Substitutions in a nanobody directed at YcgZ

The target is the two-component-system connector protein YcgZ from Enterobacterales, possibly a single domain of it.

Target sequence: MQQQRWTPGTNKALAPRFEMADMDIPTQQETLGQIVADILRAGQSVNRKAICARLLTKLDGVSSKEMEKHYHGLLALVLGRE

Starting nanobody (VHH): EVQLVESGGGLVQAGGSLRLFCAASGFSVDYRTMAWLRQAPGKRREWVADILMDGRTGYADSVKDRFTISRDNAKNTVSLQMNSLKPEDTAIYFCARGKPRDVFEHIRDPDRVDYWGQGTQVTVSS

The predicted pose of the binder on its target:
């Protein structure tokens, strides 16, 4: 039994990295919702151009293949290219 | 990790043709405005052609009907077919990527570029 867990579900440093990595990819709804919230907080209009610009900026900083696919999937959704 | 690598430049006689290629990595050319700009010695970089995310294209008046920009999403490349070349087309040609805010707009101004390739020399002899 792993002694790395101090209390159930509260010590993230002790969780197996594969399980945390598998659960680190947000859903499309979560990412899109955060993007829309960020646009609104910036006092800007919510539209396809603004959402795409934010997604593209996130892609510029991405190093994970999984997150890259995630953002490309969202771009396809926003542009109707599914 | 964004890279743009141009190729296909060289020496060509006036009236000839040349095809430039821009290989992109670290992003998809399908989701950005991509452009070709050029710089002759002692001159500012000038916009030549672009292709927008939605597929619309634009051309500088000096190259209209002679040059054709296209992209190949499977190879993640952008190319510039240059026909009826003139000595005035002699320049270093740069592949360029437009900033995220410009995906639905032509990037005629170099200030709207966020990444440049190294450039490829095109020399048109008379």
């Amino acid at each position: 039994m792993q002694q790395q867990r101090w209390t159930p579900g509260t010590n993230k440093a002790l969780a197996p990295r594969f399980e945390m990595a598998d659960m680190d990819i947000p859903t499309q709804q979560e990412t899109l919702g955060q993007i829309v919230a960020d646009i609104l907080r910036a006092g800007q209009s919510v539209n396809r151009k603004a959402i795409c610009a934010r997604l593209l900026t996130k892609l510029d900083g991405v190093s994970s293949k999984e997150m890259e696919k995630h953002y490309h999937g969202l771009l396809a959704l926003v542009l109707g290219r599914e | 990790e964004v890279q743009l690598v141009e190729s296909g430049g060289g020496l060509v006689q006036a009236g000839g043709s040349l095809r430039l290629f821009c290989a992109a990595s670290g992003f998809s050319v399908d989701y950005r405005t991509m452009a070709w700009l050029r710089q002759a010695p002692g001159k500012r970089r000038e916009w030549v052609a672009d292709i927008l995310m939605d597929g619309r294209t634009g051309y500088a008046d000096s190259v209209k009907d002679r040059f054709t920009i296209s992209r190949d999403n499977a190879k993640n490349t952008v190319s510039l077919q240059m026909n009826s070349l003139k000595p005035e087309d002699t320049a270093i040609y740069f592949c360029a990527r437009g900033k995220p805010r410009d995906v639905f707009e032509h990037i005629r101004d170099p200030d709207r570029v966020d990444y440049w390739g190294q450039g490829t020399q095109v020399t048109v002899s008379s």

The starting design has no reliably defined position on the target, so no contacts can be assigned to its three binding loops, CDR1, CDR2 and CDR3. All structures described here, and all gains and losses in binding, are computational estimates rather than measurements. Each variant is made from the baseline, the best design up to that point, and is compared with it. Residues are numbered sequentially along each chain, without an antibody numbering scheme.

1. The predicted verdict on P100V/V103F, in the binder's CDR3, is weaker binding. A rigid proline gives way to a branched side chain, and a nearby valine to an aromatic ring. Neither design can be placed with confidence, and the effects of the two substitutions cannot be separated. The starting design remains the baseline.

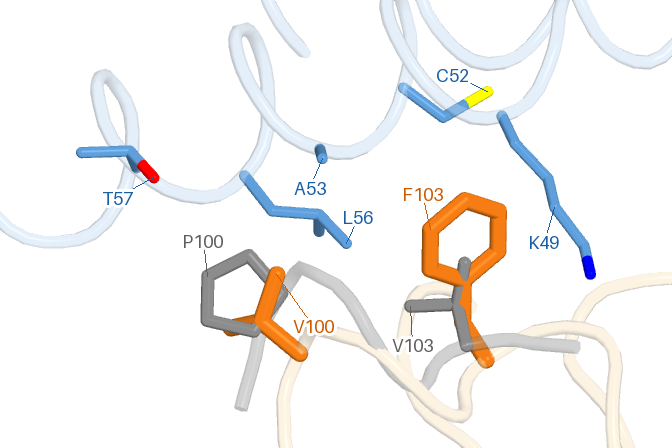
P100V/V103F, with old side chains in gray, new ones in orange, and target residues Lys49, Cys52, Ala53, Leu56 and Thr57 in blue. The close-ups each come from a single predicted structure, whose polar contacts are dashed; the text goes by what most predictions agree on, which may be fewer bonds.

2. Once F104Y is introduced into CDR3, the modelled interaction weakens. Tyrosine keeps the aromatic ring and adds a hydroxyl, which is generally costly to bury without a partner. With no dependable pose before or after, the cause here is unknown.

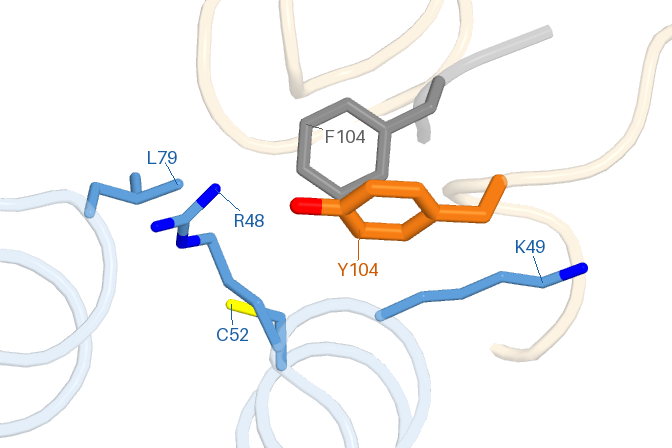
F104Y with target residues Arg48, Lys49, Cys52 and Leu79.

3. When P100F is applied to CDR3, binding is expected to weaken. Phenylalanine frees the backbone from the proline ring and offers a large nonpolar surface, but the binder still finds no settled position.

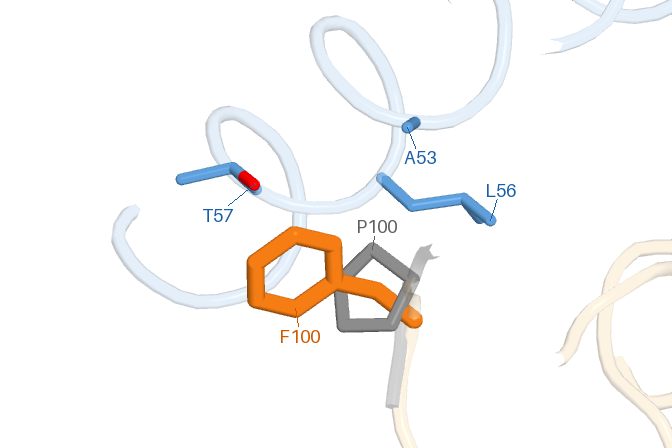
P100F with target residues Ala53, Leu56 and Thr57.

4. For F104I in CDR3, the computed verdict is poorer binding. Isoleucine is hydrophobic but lacks the flat face and reach of phenylalanine. Shape may therefore matter at this position, although the placement is too uncertain to show how.

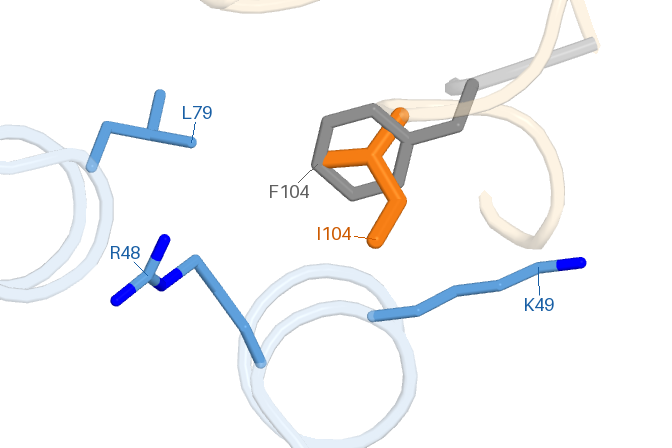
F104I with target residues Arg48, Lys49 and Leu79.

5. Once Y31E/R32Y is introduced into CDR1, predicted binding declines. The pair removes a positive charge, adds a negative one and moves the tyrosine one place along the loop. Neither substitution is isolated, and there are no trustworthy contacts to explain the loss.

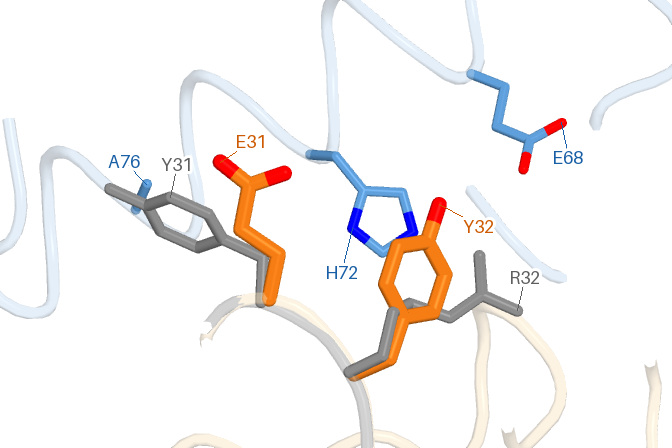
Y31E/R32Y, with the old binder laid onto the new pose, beside target residues Glu68, His72 and Ala76.

6. When M53T is applied to CDR2, the hold on the target is expected to loosen. A long, flexible, nonpolar side chain becomes short and partly polar. The pose remains unresolved and offers no structural explanation.

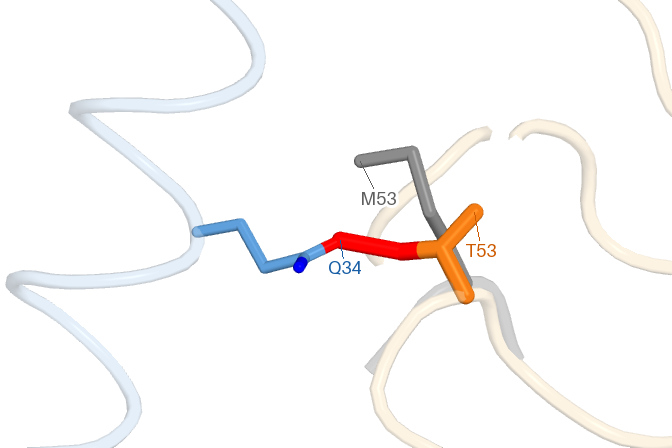
M53T, with the old binder laid onto the new pose, beside target residue Gln34.

7. The modelled verdict on P100T in CDR3 is reduced binding. Threonine brings a hydroxyl capable of hydrogen bonding, held close to the backbone on a branched carbon. That capacity does not produce a defined pose.

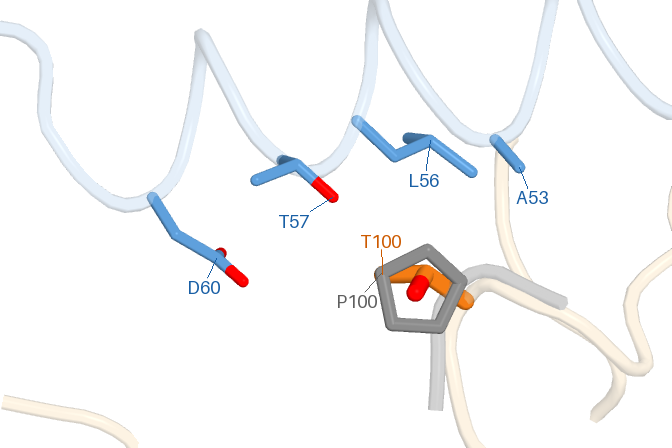
P100T with target residues Ala53, Leu56, Thr57 and Asp60.

8. Once S28N/F104Q is introduced, the computed interaction weakens. CDR1 and CDR3 each gain an amide, the latter at the expense of an aromatic ring. Losing the ring may contribute, as in variant 4, but the paired change and the uncertain pose leave this open. The baseline is still the starting design.

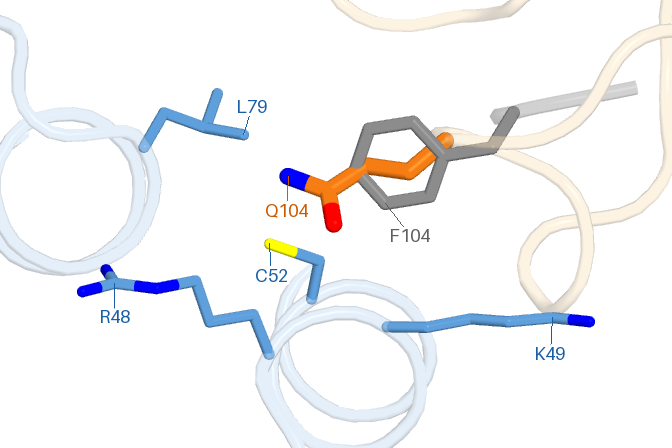
S28N/F104Q with target residues Arg48, Lys49, Cys52 and Leu79.

9. When P100N is applied to CDR3, binding is expected to strengthen. The proline design could not be placed, whereas this variant takes a defined position on the target's helices. Binder Asn100 rests against target Leu56 and hydrogen-bonds to target Thr57 and Asp60. Its amide can both donate and accept hydrogen bonds, and it reaches farther than the hydroxyl of threonine. This plausibly sets it apart from threonine as well as from the nonpolar valine and phenylalanine. P100N enters the baseline.

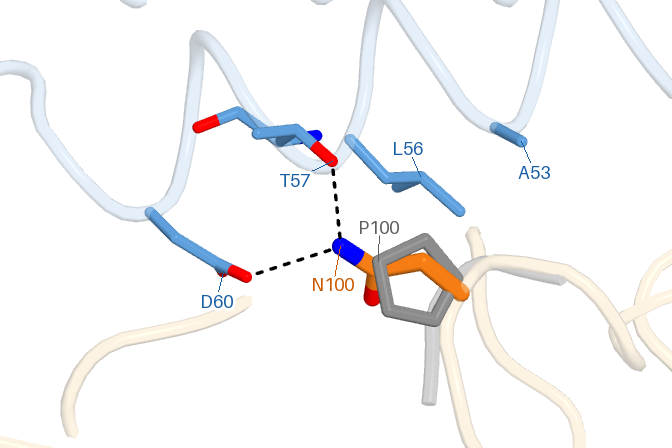
P100N with target residues Ala53, Leu56, Thr57 and Asp60.

10. The predicted verdict on F104D in CDR3 is weaker binding. In the baseline, binder Phe104 lies against target Lys49 and Leu79, and with aspartate the pose becomes uncertain. A carboxylate might seem a natural partner for lysine, but lysine also has a long hydrocarbon stem. Since tyrosine and isoleucine also fared worse in the starting design, the site appears to prefer a wholly nonpolar ring.

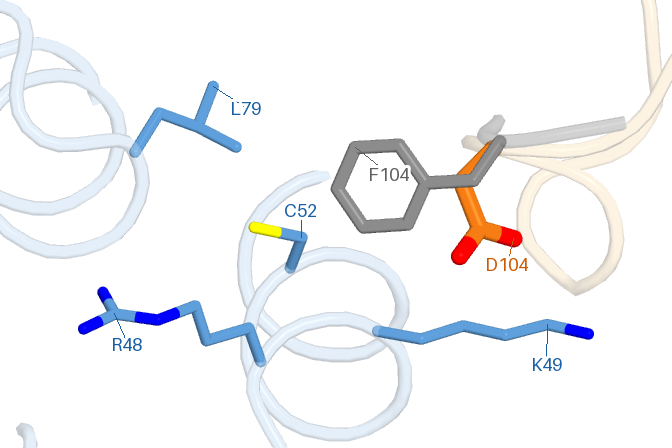
F104D with target residues Arg48, Lys49, Cys52 and Leu79.

11. Once V103Y is introduced into CDR3, the modelled interaction weakens sharply. Binder Val103 only grazes target Leu56, yet enlarging it costs the design its defined pose. A light contact need not mean spare room, and the ring may crowd the interface or reshape the loop.

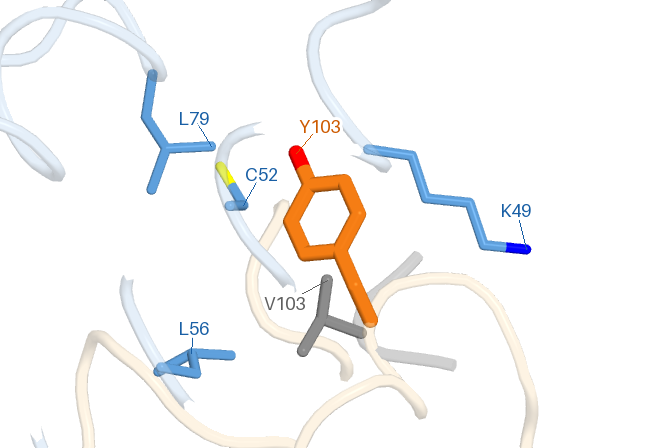
V103Y with target residues Lys49, Cys52, Leu56 and Leu79.

12. When D30Q is applied to CDR1, binding is expected to fall steeply. Binder Asp30 makes a salt bridge and a backbone hydrogen bond with Arg81, in a loop of the target. Neutral glutamine cannot supply the charge pairing, and the variant has no reliable placement. The salt bridge probably helps to anchor CDR1.

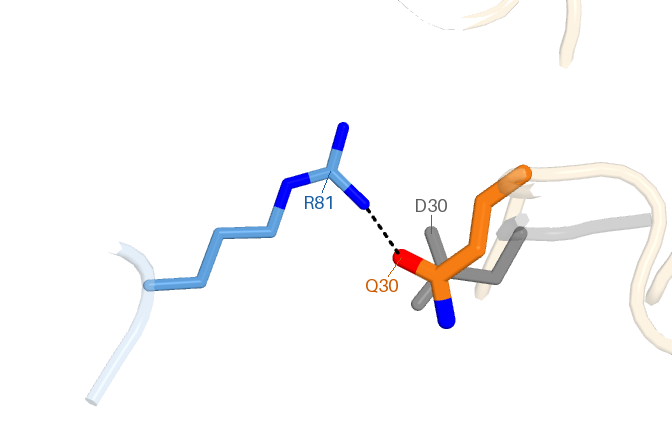
D30Q with target residue Arg81.

13. For V103W in CDR3, the computed verdict is much poorer binding. Valine's light contact with target Leu56 gives way to an unresolved pose. Together with the tyrosine result, this suggests that the position has little tolerance for aromatic bulk.

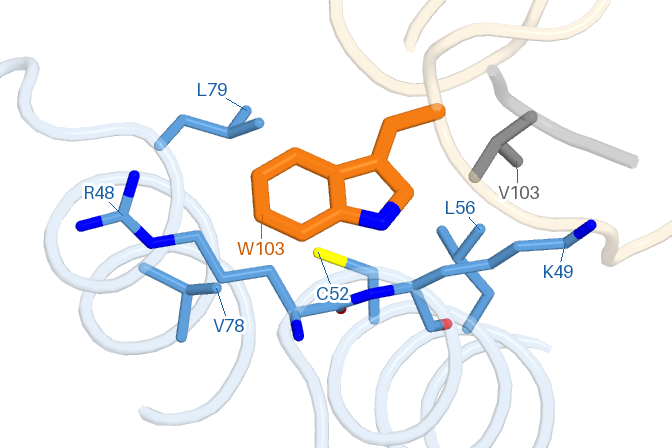
V103W, laid onto the earlier design's pose, with target residues Arg48, Lys49, Cys52, Leu56, Val78 and Leu79.

14. Once Y31L is introduced into CDR1, predicted binding drops greatly. Binder Tyr31 nestles against target His72, Leu75, Leu79 and Arg81, whereas the leucine variant cannot be placed securely. A broad ring with a polar tip suits this mixture of nonpolar and polar groups, and leucine probably cannot cover the same surface.

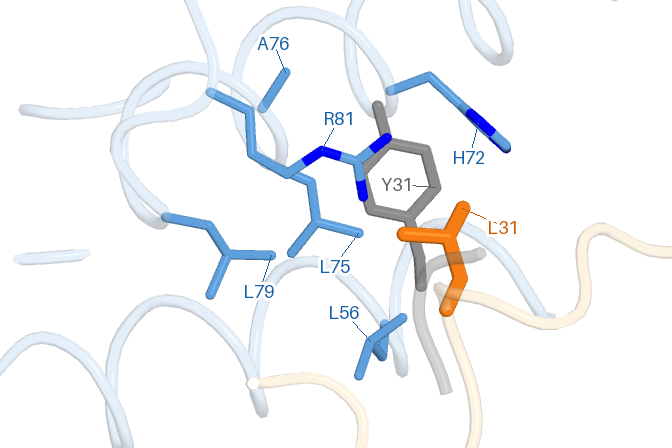
Y31L with target residues Leu56, His72, Leu75, Ala76, Leu79 and Arg81.

15. When G98A is applied to CDR3, the hold on the target is expected to tighten. Neither glycine nor alanine makes a persistent contact with the target, so contacts do not explain the gain. Alanine restricts backbone freedom and may steady the loop in a useful shape. The baseline now carries G98A/P100N.

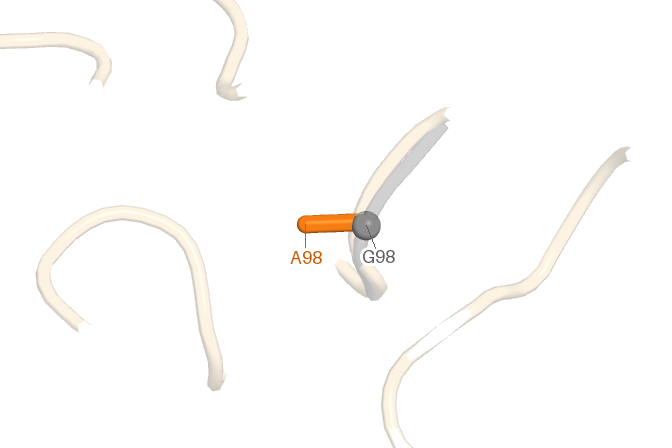
G98A, with no target residue near enough to be drawn.

16. The modelled verdict on R32W in CDR1 is a large loss of binding. Binder Arg32 leans on target Leu56 and forms a salt bridge with target Asp60. Tryptophan offers packing surface but no charge, and the pose is no longer defined. Both the missing ion pair and the added width could be responsible.

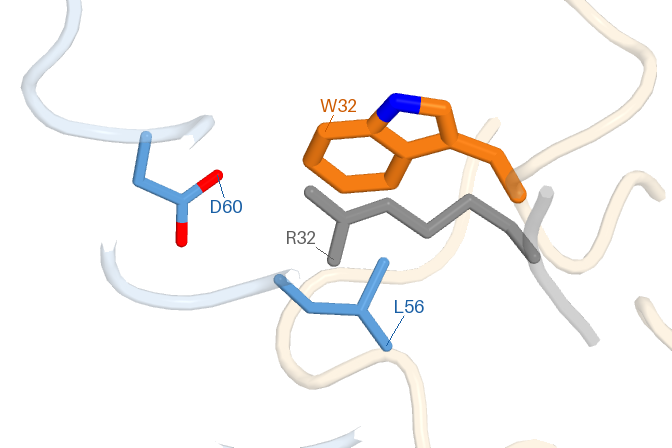
R32W with target residues Leu56 and Asp60.

17. Once R32Y is introduced into CDR1, the computed interaction weakens severely. Arginine's contacts with target Leu56 and Asp60 again give way to an uncertain placement. A smaller ring with a hydroxyl is thus no remedy, which suggests that the site favors a positive charge on a flexible stem.

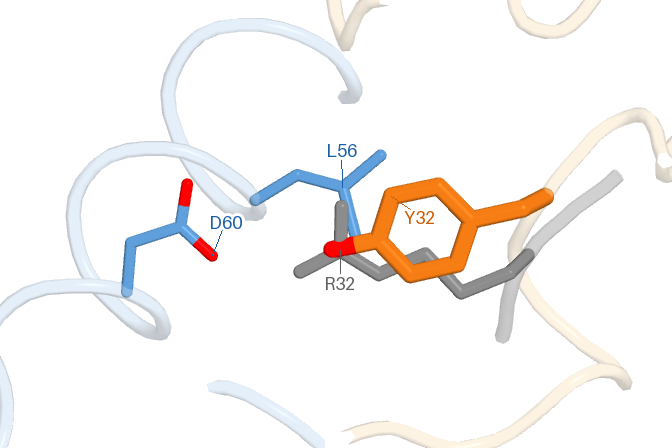
R32Y with target residues Leu56 and Asp60.

18. When M53I/R101E is applied, binding is expected to strengthen greatly. In CDR2, binder Met53 lies against target Cys52, Leu56 and Leu79. Ile53 keeps only Leu79 of these, along with the backbone hydrogen bond to target Arg81. In CDR3, binder Glu101 merely brushes target Lys49 and Ala53, as the arginine does. Elsewhere, binder Arg97 gains a salt bridge with target Asp60, and binder Asp30 recovers the backbone hydrogen bond to target Arg81 seen in an earlier baseline. The direct contacts of the substituted residues do not account for the gain. Reversing the charge near target Lys49 may ease repulsion, or the shorter isoleucine may let the loops seat better, but neither substitution is tested alone. Both are kept.

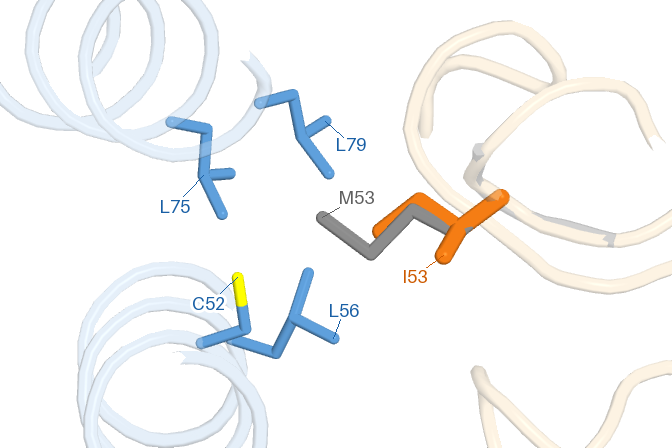
M53I with target residues Cys52, Leu56, Leu75 and Leu79.

The best design overall carries M53I/G98A/P100N/R101E. It is predicted to bind far better than the starting design, and its interface is modelled with moderate confidence.

Final sequence: EVQLVESGGGLVQAGGSLRLFCAASGFSVDYRTMAWLRQAPGKRREWVADILIDGRTGYADSVKDRFTISRDNAKNTVSLQMNSLKPEDTAIYFCARAKNEDVFEHIRDPDRVDYWGQGTQVTVSS

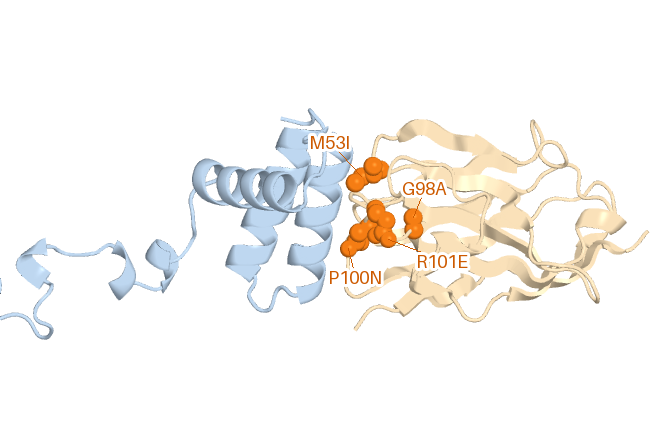
The whole final complex, with the target in pale blue, the binder in pale orange and the side chains that differ from the start as orange spheres.

The predictions favor a binder that covers the nonpolar helical surface around target Leu56 and Leu79 while pairing with the charges of target Lys49, Asp60 and Arg81. In CDR1, this calls for an acid at position 30 facing target Arg81, a broad aromatic residue at 31 against the helix from target His72 to Leu79, and an arginine at 32 reaching target Asp60. In CDR3, an asparagine at 100 bonds to target Thr57 and Asp60, a compact valine at 103 sits on target Leu56, and a phenylalanine at 104 meets target Arg48, Lys49, Cys52 and Leu79. Binder Arg97 and Glu105, neither of which was varied, add salt bridges to target Asp60 and Lys49 respectively. Binder Ala98 is favored despite having no lasting contact, and Ile53 and Glu101 are favored as a pair.

The same predictions weigh against neutralizing binder position 30, putting aromatic rings at 32 or 103, and replacing Tyr31 or Phe104. They also disfavor threonine at 53, and threonine or phenylalanine at 100. On this surface, matching charge and shape appears to count for more than adding bulk.